Client: A cysteine in a proline-rich loop marks the site on this target, a bacterial thioredoxin family protein. What does a nanobody need to bind there?

The target sequence: MPTPRIELLWWPGCPSHPRAKTMLAEALREHGLDPERIEARQVLTLEEARAEAFVGSPTIRISGVDIAPPDDPTPALTCRLYFDRDGRPGPLPDPRDLRDALDRAISTA

The starting nanobody: QLQLVESGGGLVQAGGSMRLSCAASRNLDYVMVGWHRQAPGKQRELVAKIFGDYGQYADSVKGRFTISRDNTKNTVYLQMNSLKVEDTAVYYCAALDHEEEKVYWGQGTQVTVSS

Predicted complex (target, then binder):
């Protein structure tokens, strides 16, 4: 059975990745997926950021697709700014956007 | 707590320049600072943001606006060049403290661009 690839990319200069991992794990369990499948990868250098197309921490990809695609794809060692569905800024994506991304990935697998 | 005070707004002719300042009450290590603006009847929108030395911009201001910081003064700047009437808005400084996961807002400063 095909299962979606689950990636969490993070830079230690931003402290939000543990909560991002917790949020991701919860969404996976709700979808019957094993959180052990999360591929967590640290990005430490700009060269690594370019190789990963990493635009900031944390980045969550489901089947290779960023759950909140950035407007500016320039690779960078920085924090991300996300907006929830009410337009409020924060360090993490809206959990509803994550759940929708998982729904789409499962539906097409 | 983190307090933010904006300054530098005012009246300017189209084509002119203006620099906004956002003075923070403490060190901005691990703090992302953004400039947002709200024109009458419109939603507040992000204009520019900076973390460390990395600045990023909305398409509508790219090439005209520059965000920068001076850590010795705990201050973030927005240099606005080639101003247009459409840039007229209240400009707000916002800080996202990634350790606290909390957002702080300044009071706003009015920028008015006359034709």
């Amino acid at each position: 059975m095909p299962t979606p690839r689950i990636e969490l990319l993070w830079w230690p200069g931003c402290p939000s990745h543990p909560r991002a991992k917790t949020m991701l794990a919860e969404a996976l369990r709700e979808h019957g997926l094993d959180p052990e499948r999360i591929e967590a990868r640290q990005v430490l250098t700009l060269e690594e950021a370019r190789a990963e197309a990493f635009v900031g921490s944390p980045t969550i990809r489901i089947s290779g697709v960023d759950i909140a695609p950035p407007d500016d794809p320039t690779p960078a060692l920085t924090c991300r700014l996300y907006f929830d569905r009410d337009g409020r800024p924060g360090p993490l994506p809206d959990p509803r956007d994550l759940r929708d991304a998982l729904d789409r990935a499962i539906s097409t697998a | 707590q983190l307090q933010l005070v904006e300054s530098g707004g005012g009246l300017v002719q189209a084509g002119g320049s203006m620099r906004l300042s956002c003075a923070a009450s403490r060190n901005l290590d691990y703090v992302m600072v953004g400039w947002h603006r709200q024109a009458p009847g419109k939603q507040r929108e992000l204009v520019a943001k900076i973390f460390g030395d990395y600045g990023q911009y909305a398409d509508s201001v790219k090439g005209r606006f520059t965000i920068s910081r001076d850590n010795t003064k705990n201050t973030v700047y927005l240099q606005m060049n080639s101003l247009k009437v459409e840039d007229t808005a209240v400009y707000y400084c916002a800080a996202l403290d990634h350790e606290e996961e909390k957002v702080y807002w300044g009071q706003g400063t009015q920028v008015t661009v006359s034709s």

Consultant: The structures here are computed rather than measured, so every effect on binding is a prediction too. Numbering is sequential along each chain, with no antibody scheme.

The site is mostly loops, with nonpolar surface from Pro15, Cys79, Leu81, Pro89 and Pro91, and a charged Arg19 on a helix. The nanobody meets it with all three binding loops, or CDRs, and part of its framework.

Client: The starting design is our baseline. What does K49N/Y54M do in CDR2?

Consultant: It is predicted to impair binding. In the baseline, binder Lys49 rests against target Leu81, and binder Tyr54 against target Ala76 and Thr78. Asparagine shortens one side chain and methionine removes the other's ring, but the variant has no reliable pose to show which matters.

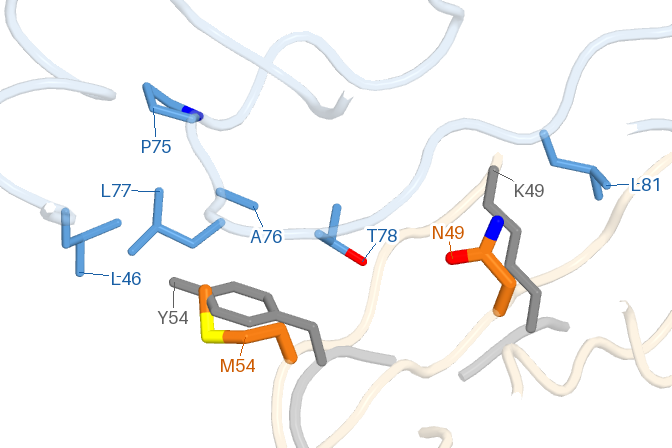
K49N/Y54M near target Ala76, Thr78 and Leu81, with old side chains gray, new ones orange and target residues blue. In every panel, a dashed line is a polar contact in that particular model; the text counts only contacts that most of the models share.

Client: And K49W/Y54Q at the same positions?

Consultant: This variant is also predicted to bind worse. It puts a bulky ring at the position facing target Leu81 and a polar amide at the one facing Ala76 and Thr78. Its placement is uncertain, so neither mutation can be singled out.

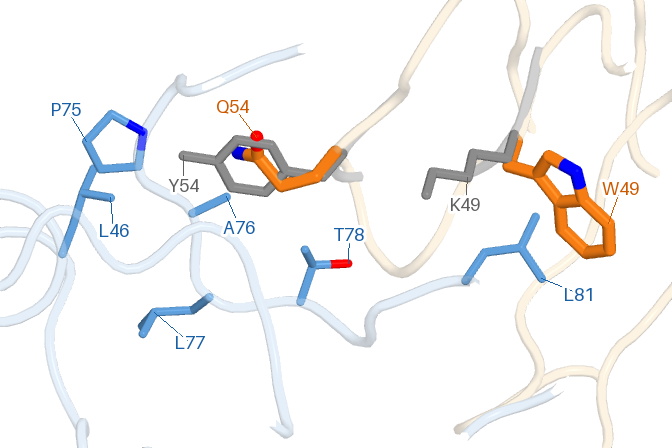
K49W/Y54Q laid onto the earlier pose, near target Ala76, Thr78 and Leu81.

Client: What about K49R alone?

Consultant: Arginine is predicted to impair binding, although it keeps the charge. Its broad, flat tip may fit beside target Leu81 less well than lysine's slim chain, but there are no dependable new contacts to check.

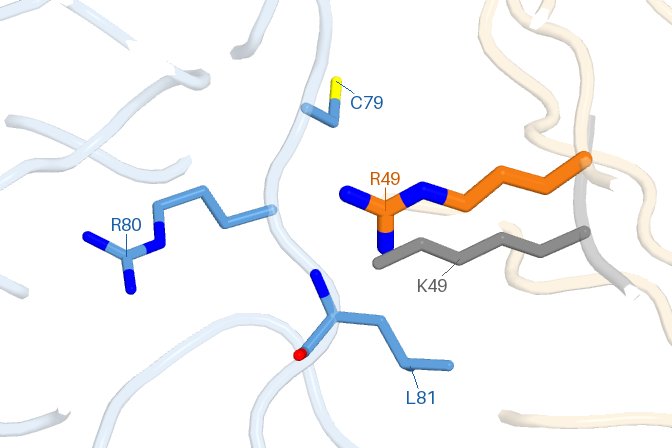
K49R beside target Cys79, Arg80 and Leu81.

Client: And Y54N alone?

Consultant: That design is predicted to bind worse, so the baseline stays. A small amide probably cannot cover target Ala76 and Thr78 as the tyrosine ring does. I infer this from the old contacts, since the new pose is unresolved.

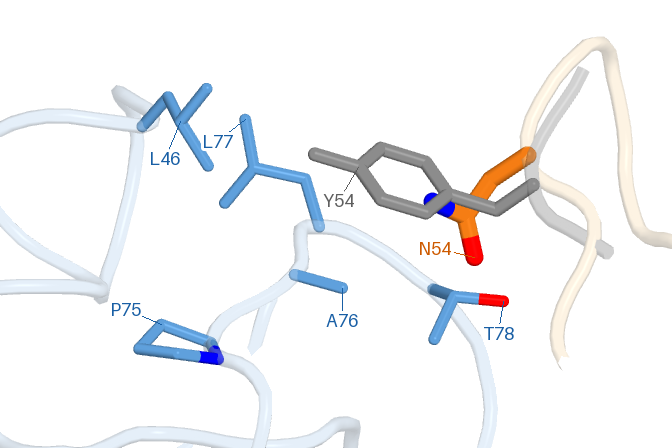
Y54N near target Ala76, Leu77 and Thr78.

Client: How does E101F fare in CDR3?

Consultant: It is predicted to improve binding greatly. Binder Glu101 touches target Arg19 and Pro91, forming a salt bridge with the arginine. Phenylalanine gives up the bridge, keeps both neighbors and also reaches target Ser16 and Leu92.

Burying a ring here probably repays more than a charge pair that must compete with water. The gain comes despite binder Leu46 parting from target Phe83, and binder Phe51 from target Thr78. E101F enters the baseline.

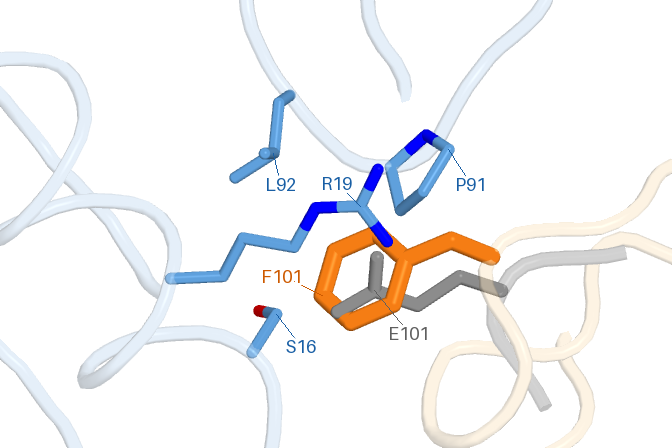
E101F among target Ser16, Arg19, Pro91 and Leu92.

Client: What does Y54W/H98V do on that background?

Consultant: The pair is predicted to impair binding severely. In the baseline, CDR3's His98 nestles among target Cys14, Pro15, Cys79 and Pro91. Valine may be too short to span them, but with Tyr54 enlarged too and no trustworthy pose, the cause stays open.

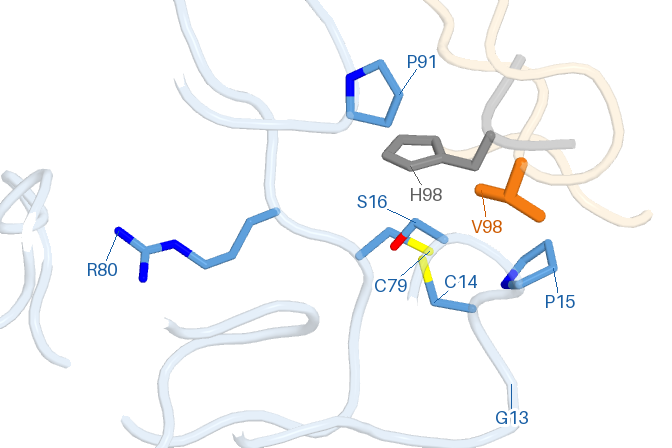
H98V near target Cys14, Pro15, Cys79 and Pro91.

Client: And H98I/V103I, both in CDR3?

Consultant: This one is predicted to bind far worse. Binder Ile98 keeps target Pro15 and Cys79 but loses Cys14 and Pro91, while binder Ile103 touches target Pro89 just as valine does. That points toward position 98, though the trial does not isolate it.

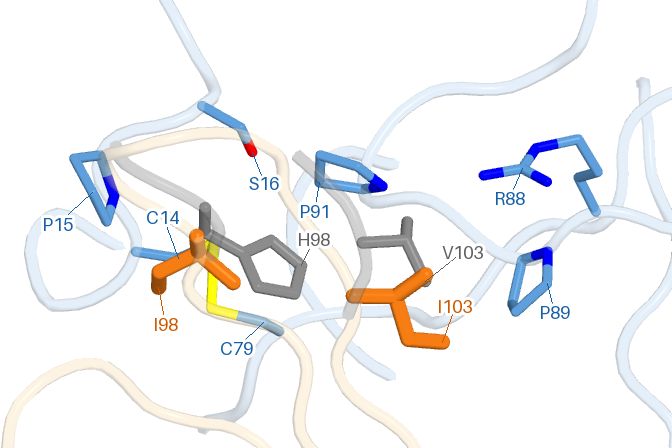
H98I/V103I with target Cys14, Pro15, Cys79, Pro89 and Pro91.

Client: What happens with M32F/F101W?

Consultant: Together they are predicted to impair binding sharply. CDR1's Met32 lies against target Cys79 and Leu81, and binder Phe101 covers the patch around target Arg19. Both replacements add bulk, so crowding is plausible, but the variant cannot be placed with confidence.

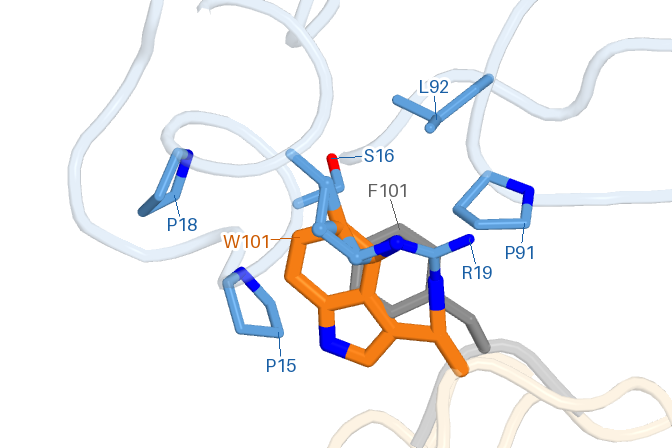
F101W beside target Ser16, Arg19, Pro91 and Leu92.

Client: How about Y30W/F51L, in CDR1 and CDR2?

Consultant: The variant is predicted to bind much worse. In the baseline, binder Tyr30 meets target Pro15, and binder Phe51 meets target Trp11 and Cys79. Enlarging the first ring or removing the second could spoil that fit; the pose is too uncertain to say.

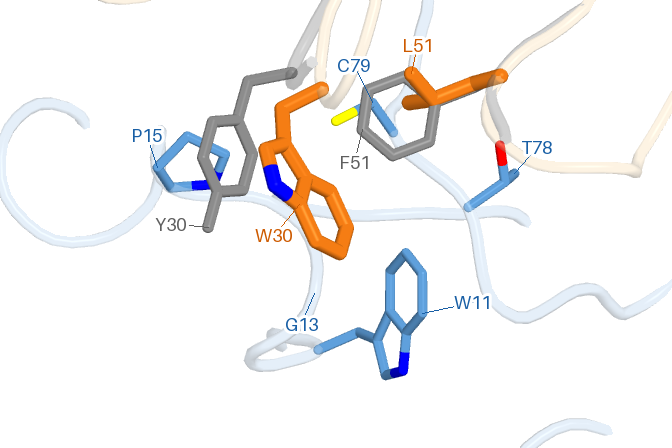
Y30W/F51L laid onto the earlier pose, near target Trp11, Pro15 and Cys79.

Client: What does H98L do by itself?

Consultant: It is predicted to impair binding greatly. Like isoleucine, leucine holds target Pro15 and Cys79 but lets go of Cys14 and Pro91. Here the loss belongs to position 98 alone. Hydrophobicity seems insufficient: a flat ring may reach across this spot where a branched chain cannot.

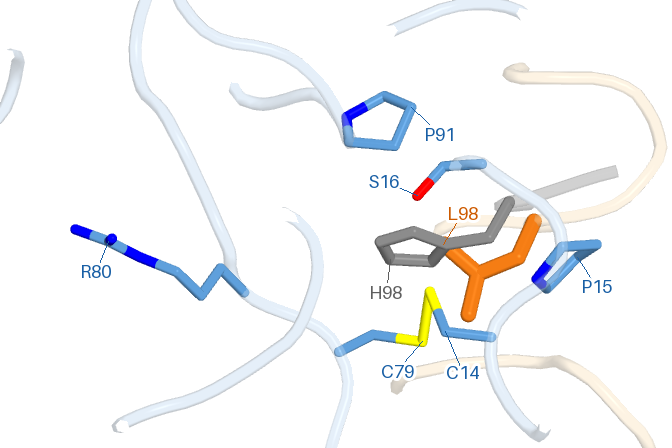
H98L among target Cys14, Pro15, Cys79 and Pro91.

Client: And Y54M/E100W?

Consultant: That design is predicted to bind far worse. It removes the binder's ring from target Ala76 and Thr78, and puts a large one in place of CDR3's Glu100, which only grazes target Arg19. No reliable pose emerges to divide the cost between them.

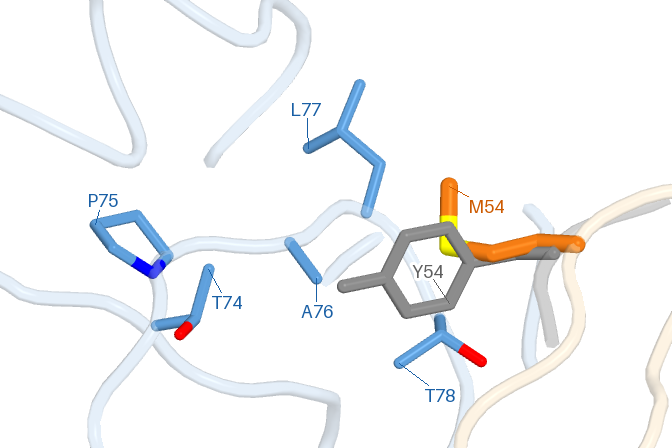
Y54M near target Pro75, Ala76 and Thr78.

Client: What comes of K49L/H98Y?

Consultant: This pair is predicted to improve binding, and both mutations join the baseline. Binder Tyr98 keeps histidine's contacts with target Cys14, Pro15, Cys79 and Pro91, and adds a hydrogen bond to the backbone of Arg80. Binder Leu49 touches target Leu81 as lysine does, and binder Gln56 gains a hydrogen bond to target Asp72.

A longer aromatic side chain with a polar tip is an appealing explanation, but the two mutations share this result.

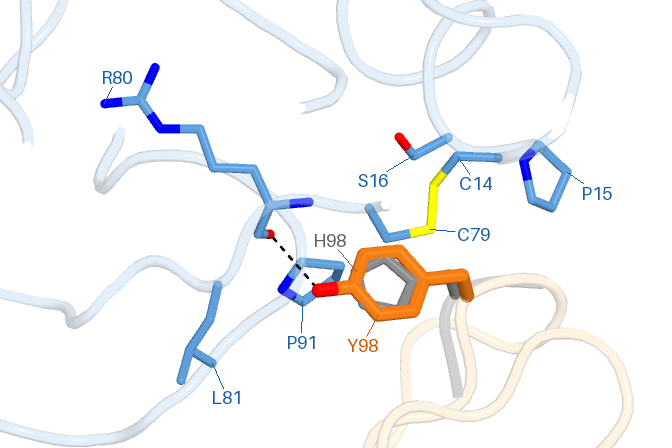
H98Y with target Cys14, Pro15, Cys79, Arg80 and Pro91.

Client: How does Y54V/F101E compare with that?

Consultant: It is predicted to bind worse. Binder Glu101 restores the salt bridge to target Arg19 but loses Ser16 and Leu92, and binder Val54 keeps target Thr78 but not Ala76. The binder's Met32 and Gln56 also lose target Leu81 and Asp72, respectively, while its Lys62 gains a salt bridge to that aspartate. The charge pairs apparently fail to make up for the losses.

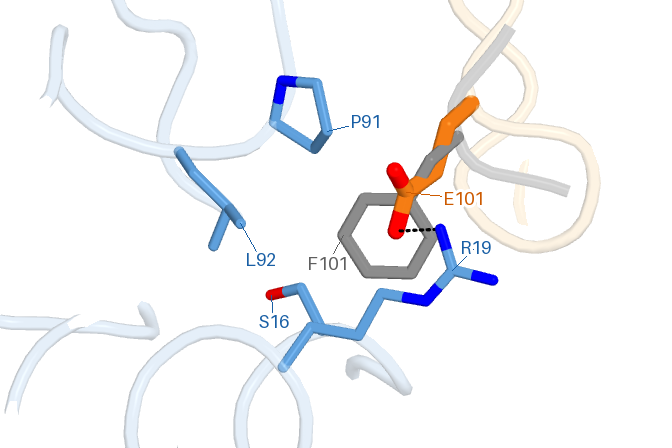
F101E beside target Ser16, Arg19, Pro91 and Leu92.

Client: What about L49K/E99L?

Consultant: The variant is predicted to bind better and becomes the baseline. Binder position 49 returns to lysine, still against target Leu81, and CDR3's Leu99 takes over glutamate's contact with target Pro15. The partners are unchanged, so contacts alone do not explain the gain. Leucine may suit proline's nonpolar ring better than a carboxylate does, though the restored lysine could contribute.

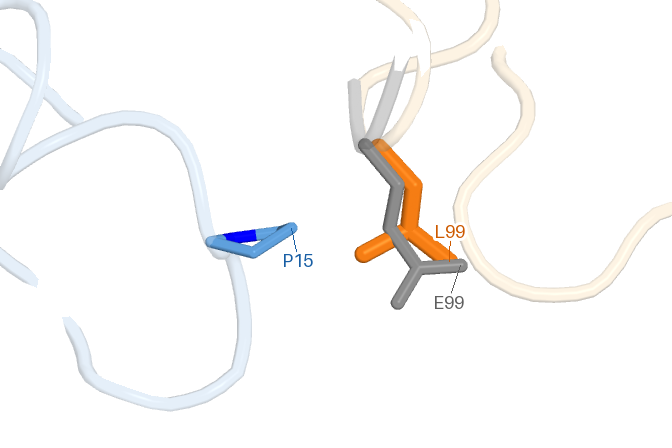
E99L next to target Pro15.

Client: And L96F/Y98A, within CDR3?

Consultant: These are predicted to impair binding heavily. Alanine has neither the ring that binder Tyr98 sets against the target's cysteines nor its hydroxyl. Phenylalanine also adds bulk where binder Leu96 lies on target Gly90 and Pro91. I suspect the missing tyrosine, but the new arrangement is unresolved.

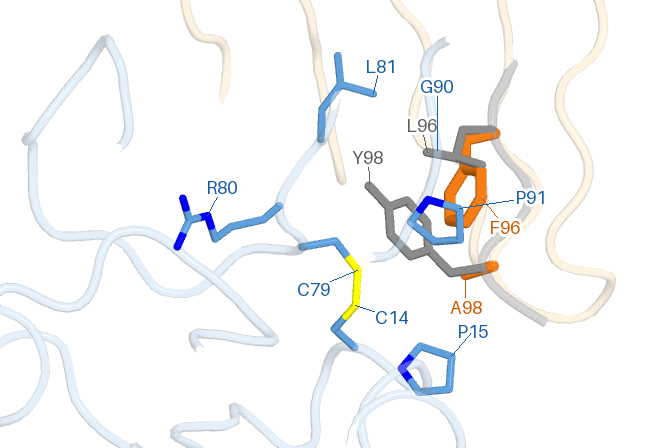
L96F/Y98A laid onto the earlier pose, near target Cys14, Cys79, Gly90 and Pro91.

Client: What does L96W/F101E give?

Consultant: A design predicted to bind far worse. Binder Trp96 adds target Leu81 and Pro89 to leucine's contacts, but binder Glu101 is left with only target Arg19, to which it forms a salt bridge. Framework His36 and Leu46 lose target Phe83 and Leu81, respectively, and the binder's Gln56 hydrogen bond disappears. One residue can touch more surface while the interface as a whole suffers.

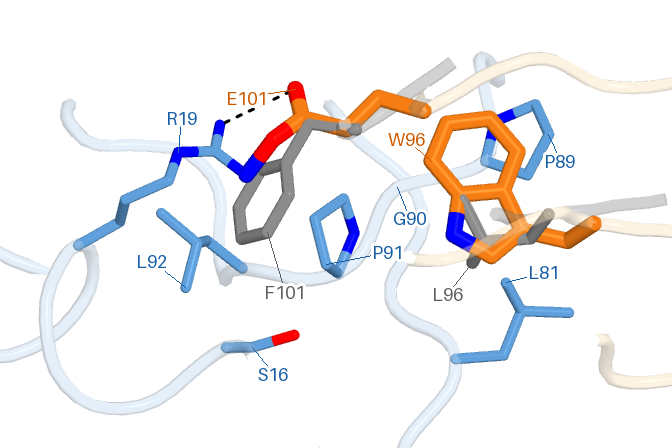
L96W/F101E with target Arg19, Leu81, Pro89 and Pro91.

Client: How does F101W/V103D do?

Consultant: It is predicted to impair binding. Binder Trp101 keeps phenylalanine's partners, and binder Asp103 stays on target Pro89 while forming a salt bridge with Arg88. Target Asp72 trades its hydrogen bond with binder Gln56 for a salt bridge with binder Lys62. These contacts do not readily explain the decline, though placing a charge against proline may be costly.

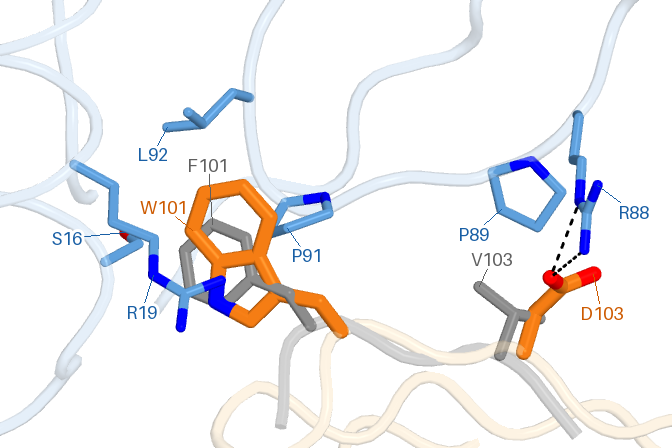
F101W/V103D near target Arg19, Arg88, Pro89 and Leu92.

Client: And Y30L/Y98N?

Consultant: That variant is predicted to bind much worse. Both binder tyrosines touch target Pro15, and asparagine is probably too short to reproduce Tyr98's hydrogen bond to the target backbone. Aromatic faces often pair well with proline, but without a credible pose, that reason remains tentative.

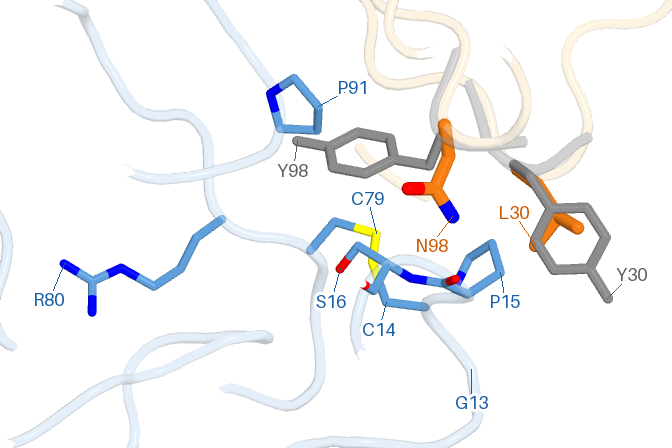
Y30L/Y98N laid onto the earlier pose, near target Pro15, Cys79 and Arg80.

Client: What about Y30F/L96Y?

Consultant: Binding is predicted to stay about the same, so the baseline stands. Binder Phe30 keeps target Pro15, while binder Tyr96 shifts from target Gly90 and Pro91 to Leu81 and Pro89.

Nearby, binder His36 moves from target Phe83 to Pro89, which binder Val103 no longer touches. Binder Tyr98 gains packing against target Arg80, and the binder's Gln56 hydrogen bond is lost. Gains and losses may simply cancel.

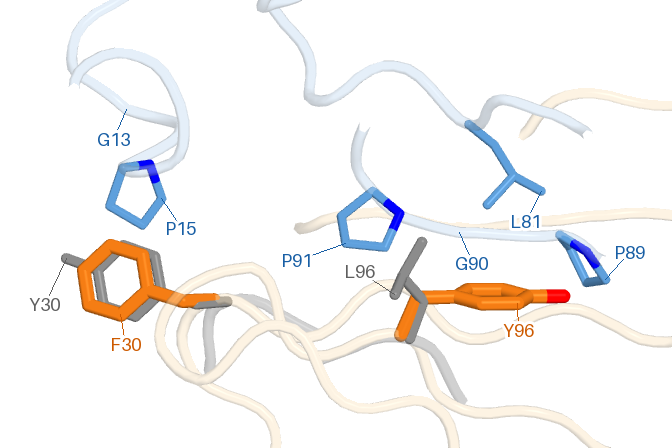
Y30F/L96Y with target Pro15, Leu81, Pro89 and Pro91.

Client: Which design ranks highest overall?

Consultant: The one carrying H98Y/E99L/E101F, all in CDR3. It is predicted to bind far better than the start, and its interface is modelled with confidence.

Its sequence: QLQLVESGGGLVQAGGSMRLSCAASRNLDYVMVGWHRQAPGKQRELVAKIFGDYGQYADSVKGRFTISRDNTKNTVYLQMNSLKVEDTAVYYCAALDYLEFKVYWGQGTQVTVSS

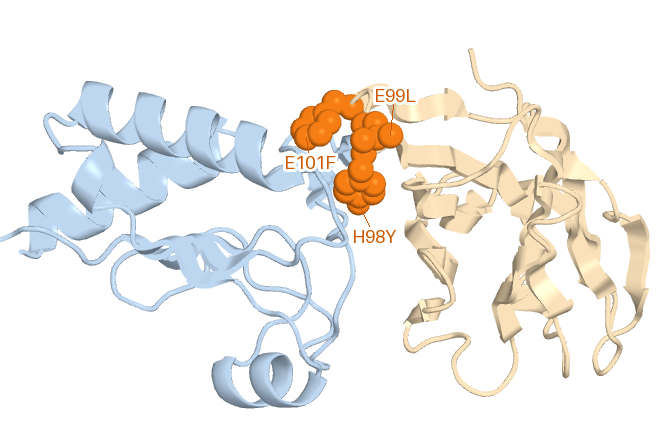
The whole final complex, with the target pale blue, the binder pale orange and the H98Y/E99L/E101F side chains as orange spheres.

Client: So what does this target want from a binder?

Consultant: The predictions favor a CDR3 that lays rings and nonpolar side chains over the target's prolines. The clearest case is binder Phe101, against target Ser16, Arg19, Pro91 and Leu92. At binder position 98 they favor a ring with a polar group, with tyrosine spanning both target cysteines and reaching the Arg80 backbone. Binder Leu96, Leu99 and Val103 complete the cover, although the gains with Tyr98 and Leu99 each come alongside another mutation.

Around that core, they favor keeping the binder's aromatic residues at 30, 51 and 54, its flexible Met32 and Lys49 against target Leu81, and its Gln56 within reach of target Asp72. Framework His36, Leu46 and Trp105 add further packing.

They disfavor small or branched aliphatic side chains at binder position 98, asparagine at 54 and arginine at 49. They also warn against giving up packing for a salt bridge, as glutamate at 101 does, or assuming that a larger ring will fit better.